# Nanobody design against a MoaD/ThiS family protein

The target was a MoaD/ThiS family protein from Candidatus Abyssubacteria.

Target sequence: MEFPLYGQSAGSPVKDSNDMPNVKVRYLGAFADSVPSKEETCSFTARSLGALLDQLLERNGERFRSLMINPETGNLRSGTTLLVNGQRRDLDHELSDGDEITLLTPVAGGNTS

Starting nanobody, numbered sequentially along the chain: QVQLQESGGGLVQPGGSLRLSCAASGSISSGYMNGWYRQPPGKQREWVATITGDGYTYYADSVKGRFAISRDNAKNTVYLQMNDLKPEDTAVYYCNAFRVTFNSWGQGTQVTVSS

This is the structural model for those sequences.
């Protein structure tokens, strides 16, 4: 449940509902080289893991996108691993405030079909 | 929801050109990718071209050098310029707009390359 959030709002607007839920995103494997920082905090409004990925794709550049998305099919590249709090999850998975998301590229060598 | 409508198809002779348009009824942000696909008579739908929100383009080998995909975000429209058309290019052409969570298709426009 919530408390009044008087831990902190020095100089902030008074609308507590503007404190967006957020997740920590960790970029591993080749993803780490395609982004400015291998770890970031990301706020979200739509609660699915897939919606979070759409946000990340919009804010990151083509190197990140090309590692994640097959342009012929529009699907995630085979072998892409998505973890929420250390567990593999599907795109429909509902995110919670404070979740830790890990994005990991497939093993080097492309031994998937 | 984004709705898409293709136009610009028709009958053209071999060696001719057509420009297909794909108009979106909603805003297409830079997070969307757009593609063109085609379904030749009696065959499965096949990929033709994709453009990313930042303008990178990808083409099937069979059309590379003859077709050019482009996107005008201000007009919410994606184009496929088709040059040096061949009978094998005869198909219903579909556009789409897609993200990880969403994929929307147009209704298709017929392109027929025949003398």
């Amino acid at each position: 449940m919530e408390f009044p959030l008087y831990g902190q709002s020095a100089g902030s607007p008074v609308k507590d509902s503007n404190d967006m839920p957020n997740v920590k995103v960790r970029y591993l494997g080749a993803f780490a080289d395609s982004v400015p920082s291998k770890e970031e905090t990301c706020s979200f409004t739509a609660r699915s893991l897939g919606a979070l990925l759409d946000q990340l794709l919009e804010r990151n550049g083509e190197r990140f996108r090309s590692l994640m998305i097959n342009p012929e099919t529009g699907n995630l590249r085979s072998g892409t691993t998505l973890l929420v709090n250390g567990q593999r999850r599907d795109l429909d998975h509902e995110l919670s405030d404070g979740d830790e998301i890990t994005l990991l590229t497939p093993v080097a060598g492309g031994n998937t079909s | 929801q984004v709705q898409l409508q293709e136009s610009g198809g028709g009958l053209v002779q071999p060696g001719g050109s057509l420009r297909l348009s794909c108009a979106a009824s909603g805003s297409i942000s830079s997070g969307y990718m757009n593609g063109w696909y085609r379904q030749p008579p009696g065959k499965q739908r096949e990929w033709v071209a994709t453009i990313t929100g930042d303008g990178y383009t990808y083409y099937a080998d069979s059309v590379k050098g003859r077709f050019a995909i482009s996107r005008d975000n201000a007009k919410n429209t994606v184009y496929l310029q088709m040059n040096d058309l061949k009978p094998e290019d005869t198909a219903v052409y579909y556009c789409n707009a897609f993200r990880v969570t969403f994929n929307s298709w147009g209704q298709g426009t017929q392109v027929t390359v025949s003398s």

All structures and outcomes here are computed predictions, and none was measured in the lab.

## 1. Val100Leu

Val100, in the binder's CDR3, lay against target Gly50 and Leu91, with its backbone hydrogen-bonded to target Asp54. The leucine mutant was a better predicted binder and became the current lead.

Leu100 kept the backbone bond and reached target Leu53, Leu57, Ile69, Asn75 and Leu76. The longer side chain probably filled this largely hydrophobic patch more fully, outweighing the loss of binder Arg99's salt bridge to target Asp54 and binder Thr101's contact with target Ala51.

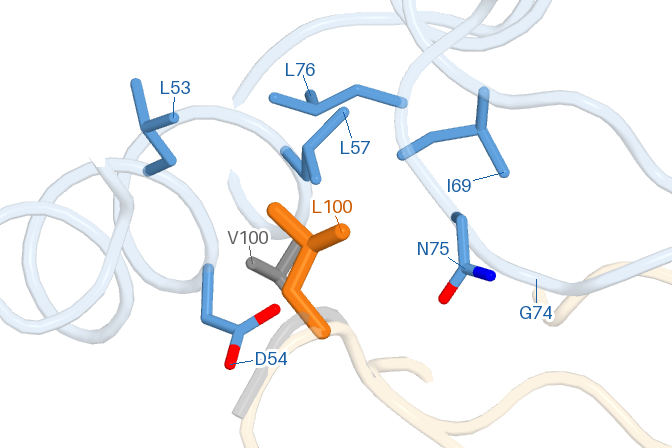
Val100Leu beside target Leu53, Leu57, Ile69 and Leu76, with the old side chain gray, the new one orange and target residues blue. Here and below, any dashes link polar atoms that lie close in one sampled model; some don't hold up in repeat predictions, and the text doesn't count them.

## 2. Tyr56Phe, Phe98Leu and Leu100Trp

Binder Tyr56 in CDR2 rested against target Glu62, while in CDR3 Phe98 touched target Gly74 and Leu100 occupied the hydrophobic patch. This mutant was a far poorer predicted binder than the current lead.

It could not be placed reliably on the target. Tryptophan may have been too bulky for the patch, but the mutations were not tested separately.

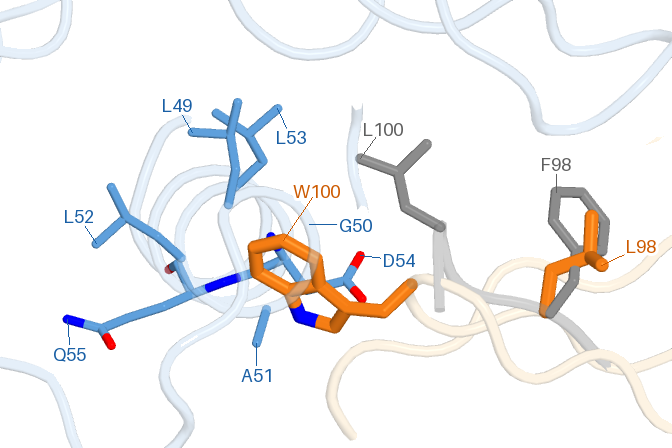
Leu100Trp and Phe98Leu, overlaid on the earlier design's pose, near target Leu53 and Asp54.

## 3. Arg99Trp

Arg99 in the binder's CDR3 leaned on target Asp54 and formed a salt bridge with target Glu58. With tryptophan there, predicted binding was much poorer.

No dependable binding geometry emerged. The mutation removed a positive charge beside an acidic helix face and added a rigid ring, either of which could have been costly.

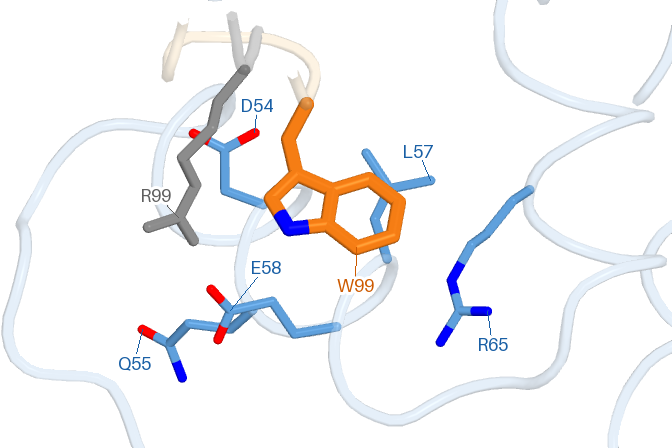
Arg99Trp with target Asp54, Leu57 and Glu58.

## 4. Arg99Tyr

Tyrosine replaced the same binder arginine, the neighbor of target Asp54 and Glu58. The result was a far poorer predicted binder than the current lead.

Its placement was also uncertain. A smaller ring with a hydroxyl did not stand in for arginine either, suggesting that this position needed a flexible, positively charged side chain.

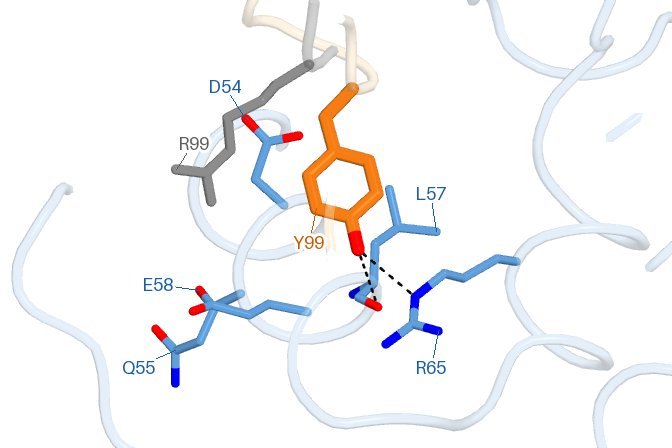
Arg99Tyr with target Asp54, Leu57 and Glu58.

## 5. Ser30Glu, Tyr56Phe and Tyr58Met

Binder Ser30 in CDR1 only grazed target Glu58 and Arg65. In CDR2, Tyr56 lay against target Glu62, and Tyr58 hydrogen-bonded to that glutamate while touching target Pro71. Together, the mutations made a much poorer predicted binder.

The complex was too uncertain to read contacts from. Losing the Tyr58 hydrogen bond or bringing an acid near target Glu58 might have hurt, though neither effect was isolated.

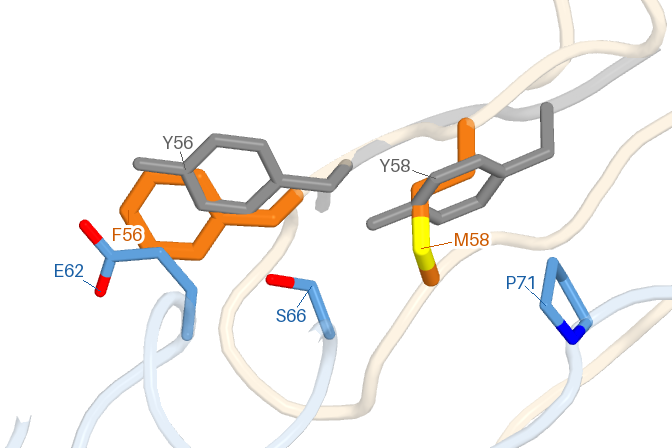
Tyr58Met and Tyr56Phe near target Glu62, Ser66 and Pro71.

## 6. Arg99Lys

Binder Arg99, in contact with target Asp54 and salt-bridged to target Glu58, was changed to lysine. This gave a better predicted binder, which took over as the current lead.

Lys99 still touched Asp54 but lacked the salt bridge, so the contacts did not explain the gain. Taken with the aromatic mutants, the result suggested that a slender cation suited this acidic surface even without that particular ion pair.

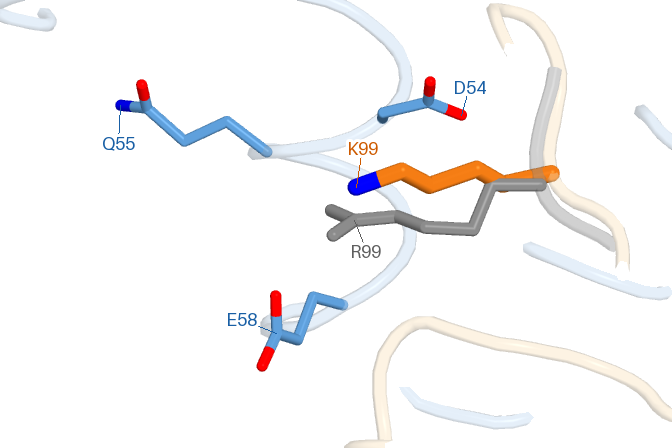
Arg99Lys beside target Asp54, Gln55 and Glu58.

## 7. Thr50His

Thr50 in the binder's CDR2 sat against target Pro71 and hydrogen-bonded to its backbone. The histidine mutant was a far poorer predicted binder than the current lead.

His50 retained the bond but leaned on target Glu72 instead. Binder Met33 lost contact with target Ile69, and framework Tyr37 lost its hydrogen bond to the target Glu72 backbone. The larger ring probably disturbed the close fit around this target loop.

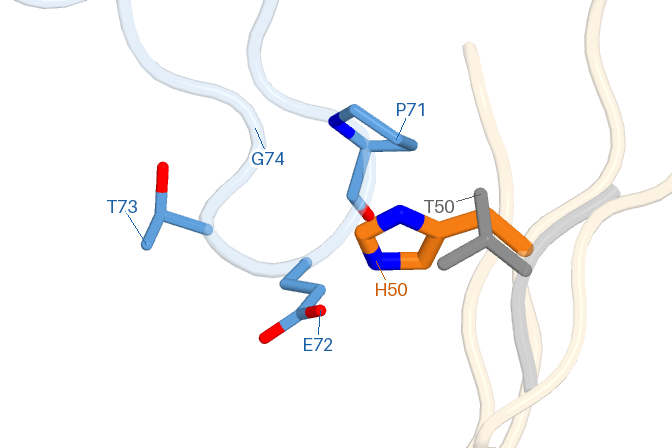
Thr50His beside the target loop from Pro71 to Gly74.

## 8. Thr101Lys

Binder Thr101 in CDR3 touched target Gly50 and hydrogen-bonded to target Asp54 through both backbone and side chain. Lysine here made the nanobody a much poorer predicted binder.

Lys101 kept the Gly50 contact and backbone bond and gained a salt bridge to target Asp92. The side-chain bond to Asp54 was gone, however, and an ion pair on a long, mobile chain was apparently no substitute.

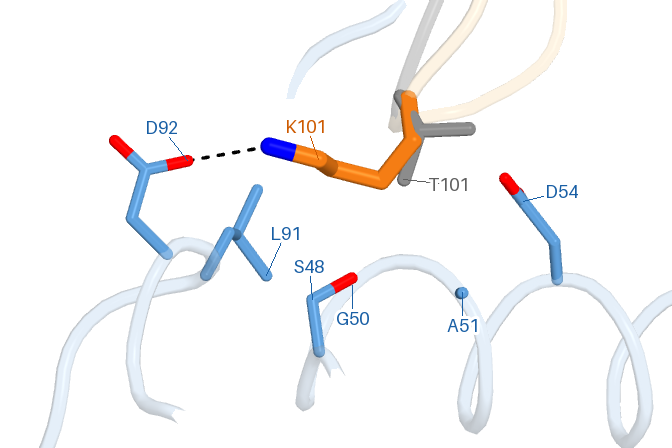
Thr101Lys with target Gly50, Asp54 and Asp92.

## 9. Gly31Tyr

Gly31 in the binder's CDR1 made only glancing contact with target Glu58. Compared with the current lead, the tyrosine mutant was a poorer predicted binder.

Tyr31 found no stable partner, although neighboring binder Tyr32 gained contacts with target Leu57 and Arg65. The loop seemed to have shifted, but the contacts did not account for the decline.

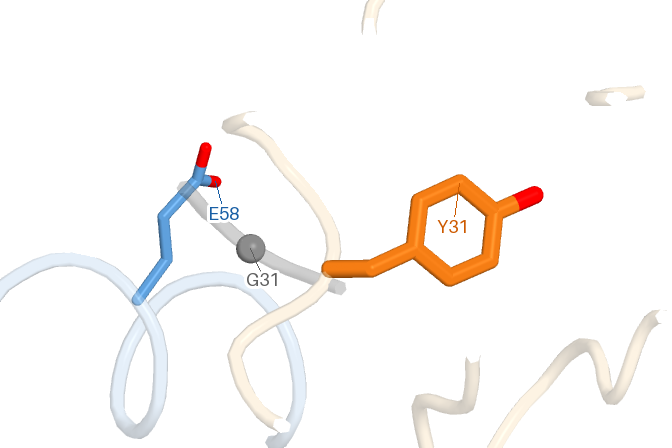
Gly31Tyr and target Glu58.

## 10. Tyr58Arg

Binder Tyr58 hydrogen-bonded to target Glu62 and rested on target Pro71. Swapping it for arginine produced a poorer predicted binder.

Arg58 formed a salt bridge with Glu62 and still touched Pro71. A rigid aromatic ring may have fitted the proline better while holding its hydroxyl in place, an advantage that complementary charge did not replace.

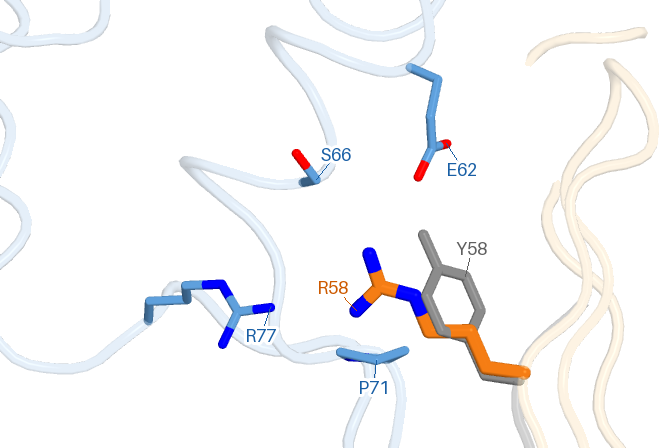
Tyr58Arg with target Glu62, Pro71 and Arg77.

## 11. Met33Glu, Tyr56Arg and Tyr58Arg

Met33 in the binder's CDR1 touched target Arg65 and Ile69. Binder Tyr56 and Tyr58 both met target Glu62, with Tyr58 also reaching Pro71. The combined mutant was a far poorer predicted binder.

It had no reliable position on the target. Tyr58Arg had already been unfavorable alone, and placing a carboxylate by hydrophobic Ile69 or losing the other ring may have added to the cost.

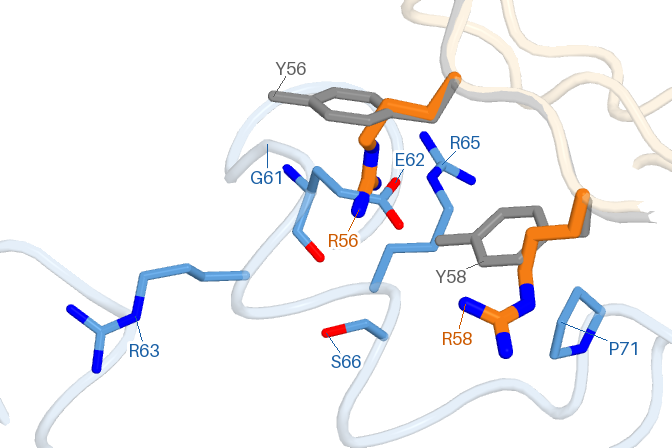
Tyr58Arg and Tyr56Arg, superimposed on the earlier design's pose, near target Glu62, Arg65 and Pro71.

## 12. Thr52Gln, Phe98Thr and Leu100Gly

Binder Thr52 in CDR2 touched target Arg65, and Phe98 touched target Gly74. Binder Leu100 now nestled among target Leu53, Leu57, Ile69, Leu76 and Leu91. Predicted binding was much poorer than for the current lead.

The modelled arrangement was unreliable. Glycine would have left the hydrophobic patch unfilled, a plausible cause that could not be separated from the other mutations.

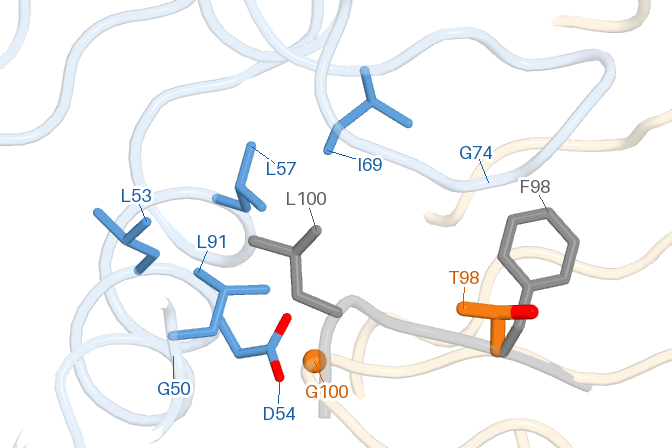
Leu100Gly and Phe98Thr, overlaid on the earlier design's pose, with target Leu53, Leu57, Ile69 and Gly74.

## 13. Gly31Asn

Asparagine replaced binder Gly31, which just brushed target Glu58. The mutant was a comparable predicted binder, and the current lead stayed in place.

Asn31 made fuller contact with Glu58, but this touch at the edge of the interface apparently added little.

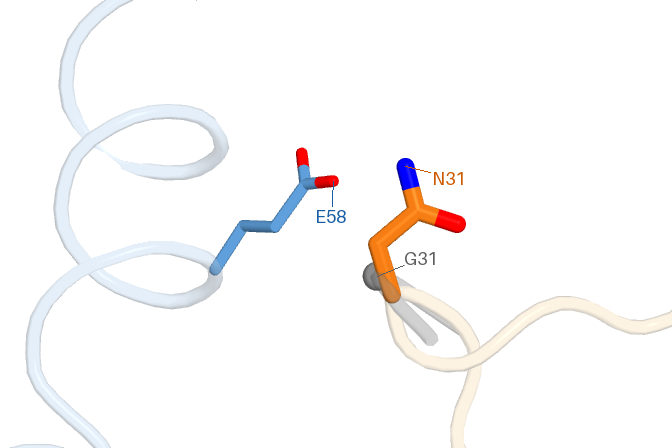
Gly31Asn and target Glu58.

## 14. Thr101Leu

Binder Thr101, which touched target Gly50 and offered its hydroxyl to target Asp54, became leucine. A far poorer predicted binder resulted.

Leu101 kept the backbone bond and touched target Gly50, Ala51 and Leu91, but binder Leu100 lost target Leu57 and Ile69. Like lysine, leucine was larger than threonine and lacked its side-chain bond to Asp54. That bond and a compact shape probably helped seat CDR3.

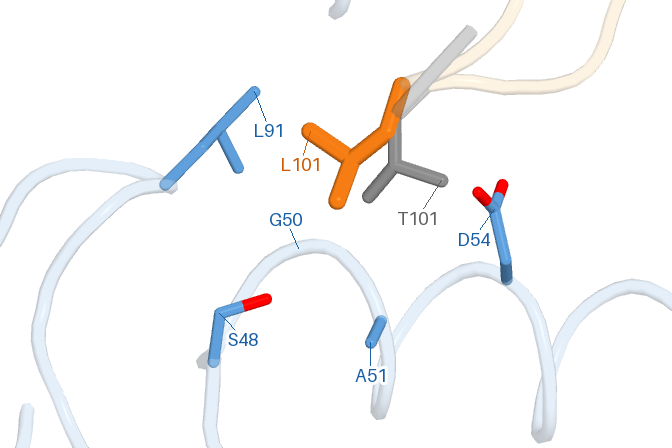
Thr101Leu with target Gly50, Ala51, Asp54 and Leu91.

## 15. Gly31Ile, Phe98Asn and Phe102Gly

Binder Gly31 grazed target Glu58, Phe98 lay against target Gly74, and Phe102 in CDR3 had no lasting target contact. This mutant was a better predicted binder, and all three mutations were carried forward as the current lead.

Asn98 still touched Gly74, while Ile31 and Gly102 made no persistent contacts. The new interactions came from unchanged binder Tyr32, which hydrogen-bonded to target Asp54 and settled against it and Leu57. The mutations may have let the loops reposition Tyr32, but none could be credited individually.

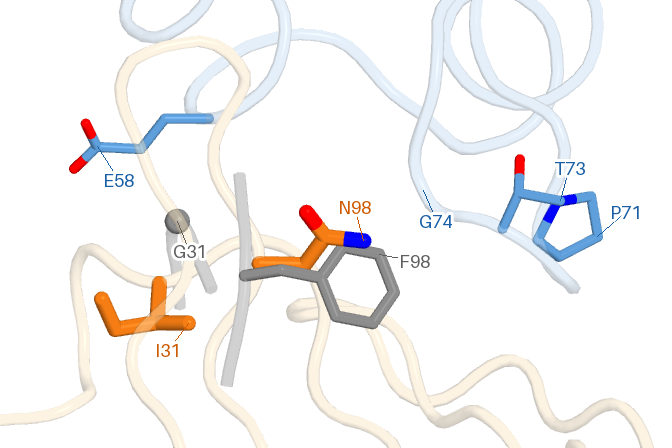
Phe98Asn and Gly31Ile with target Glu58, Pro71 and Gly74.

## 16. Ser30Trp, Lys99Arg and Leu100Phe

Binder Ser30 skimmed target Glu58, Lys99 touched target Asp54, and Leu100 filled the hydrophobic patch. Against the current lead, this combination was a much poorer predicted binder.

Trp30 lay on Glu58, Arg99 formed a salt bridge with Asp54, and Phe100 added target Gly50 and Met68 to its contacts. Binder Tyr32 left target Asp54 and Glu58, giving up its hydrogen bond to Asp54, and instead touched target Ile69 and bonded to the Gly74 backbone. The added bulk may have displaced it, and the mutant also undid the favorable Arg99Lys change.

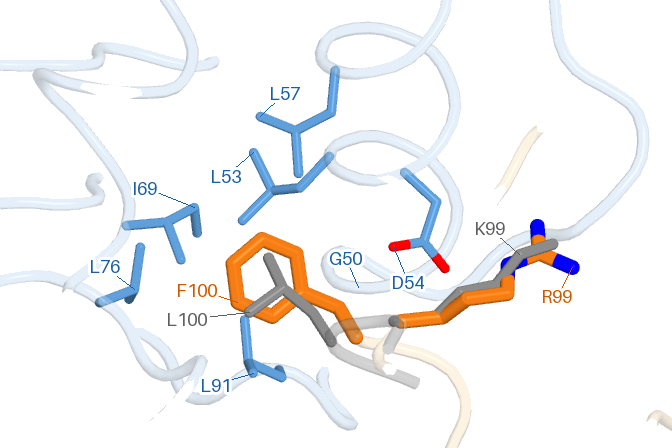
Leu100Phe and Lys99Arg with target Leu53, Asp54, Leu57 and Ile69.

## 17. Ser30Tyr, Tyr32Gln and Thr52Val

Binder Ser30 was in marginal contact with target Glu58, as was Thr52 with target Glu62 and Arg65. Binder Tyr32 hydrogen-bonded to target Asp54 and lay across it, Leu57, Glu58 and Arg65. The mutant was a far poorer predicted binder, so the current lead was retained.

Tyr30 remained peripheral, and Gln32 touched only Leu57. Val52 pressed on Glu62 and Arg65, and binder Leu100 gained contact with target Asp54. The binder's own Asp54 lost its salt bridge to target Arg65 and its bond to the target Glu62 backbone. Losses in either CDR1 or CDR2 could have driven the decline.

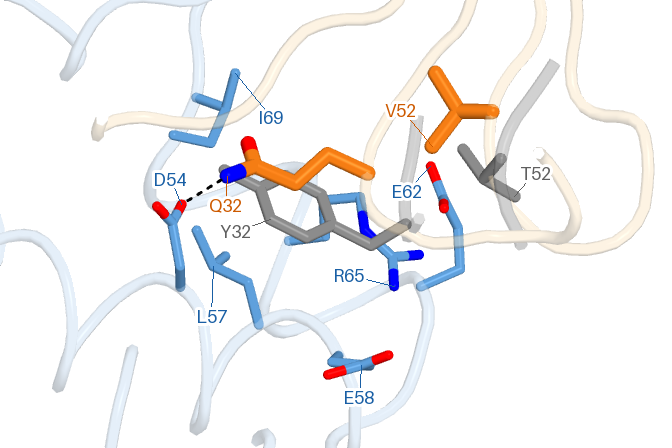
Tyr32Gln and Thr52Val with target Asp54, Leu57, Glu62 and Arg65.

## The final design

The best design was mutant 15, carrying Gly31Ile, Phe98Asn, Arg99Lys, Val100Leu and Phe102Gly. It was a far better predicted binder than the starting nanobody, with a confidently modelled interface.

Final sequence: QVQLQESGGGLVQPGGSLRLSCAASGSISSIYMNGWYRQPPGKQREWVATITGDGYTYYADSVKGRFAISRDNAKNTVYLQMNDLKPEDTAVYYCNANKLTGNSWGQGTQVTVSS

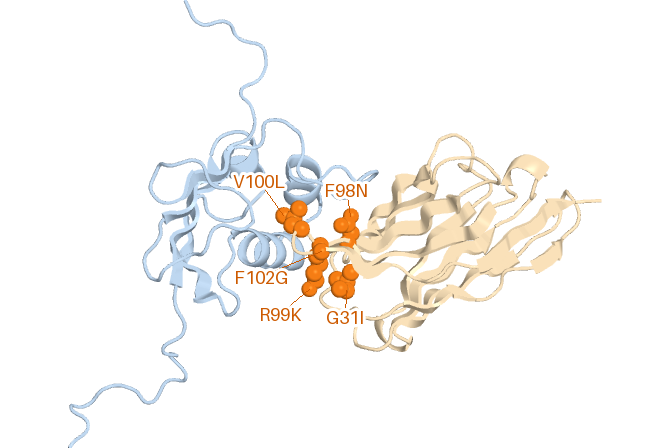
The whole final complex, with the target pale blue, the binder pale orange and side chains that differ from the start as orange spheres.

## What the predictions favor

The predictions favored a CDR3 fitted around target Asp54 and the hydrophobic patch of Leu53, Leu57, Ile69, Leu76 and Leu91. Binder position 100 did best with leucine. Glycine and aromatic residues there appeared only in unfavorable combinations. Position 99 favored a flexible cation, lysine over arginine, and position 101 a small threonine able to hydrogen-bond to target Asp54.

Outside CDR3, the favored design laid binder Tyr32 across the same target helix, with binder Met33 against target Ile69 and Pro71. The target's Pro71–Glu72 loop suited a compact threonine at binder position 50, supported by framework Tyr37 and Trp47. Binder Tyr58 spanned target Glu62 and Pro71, and binder Asp54 paired with target Arg65.

The predictions argued against aromatic rings at binder position 99, against histidine at 50, and against trading the hydrogen bonds of Thr101 or Tyr58 for salt bridges. Extra contacts were generally not worth having when they displaced binder Leu100 or Tyr32.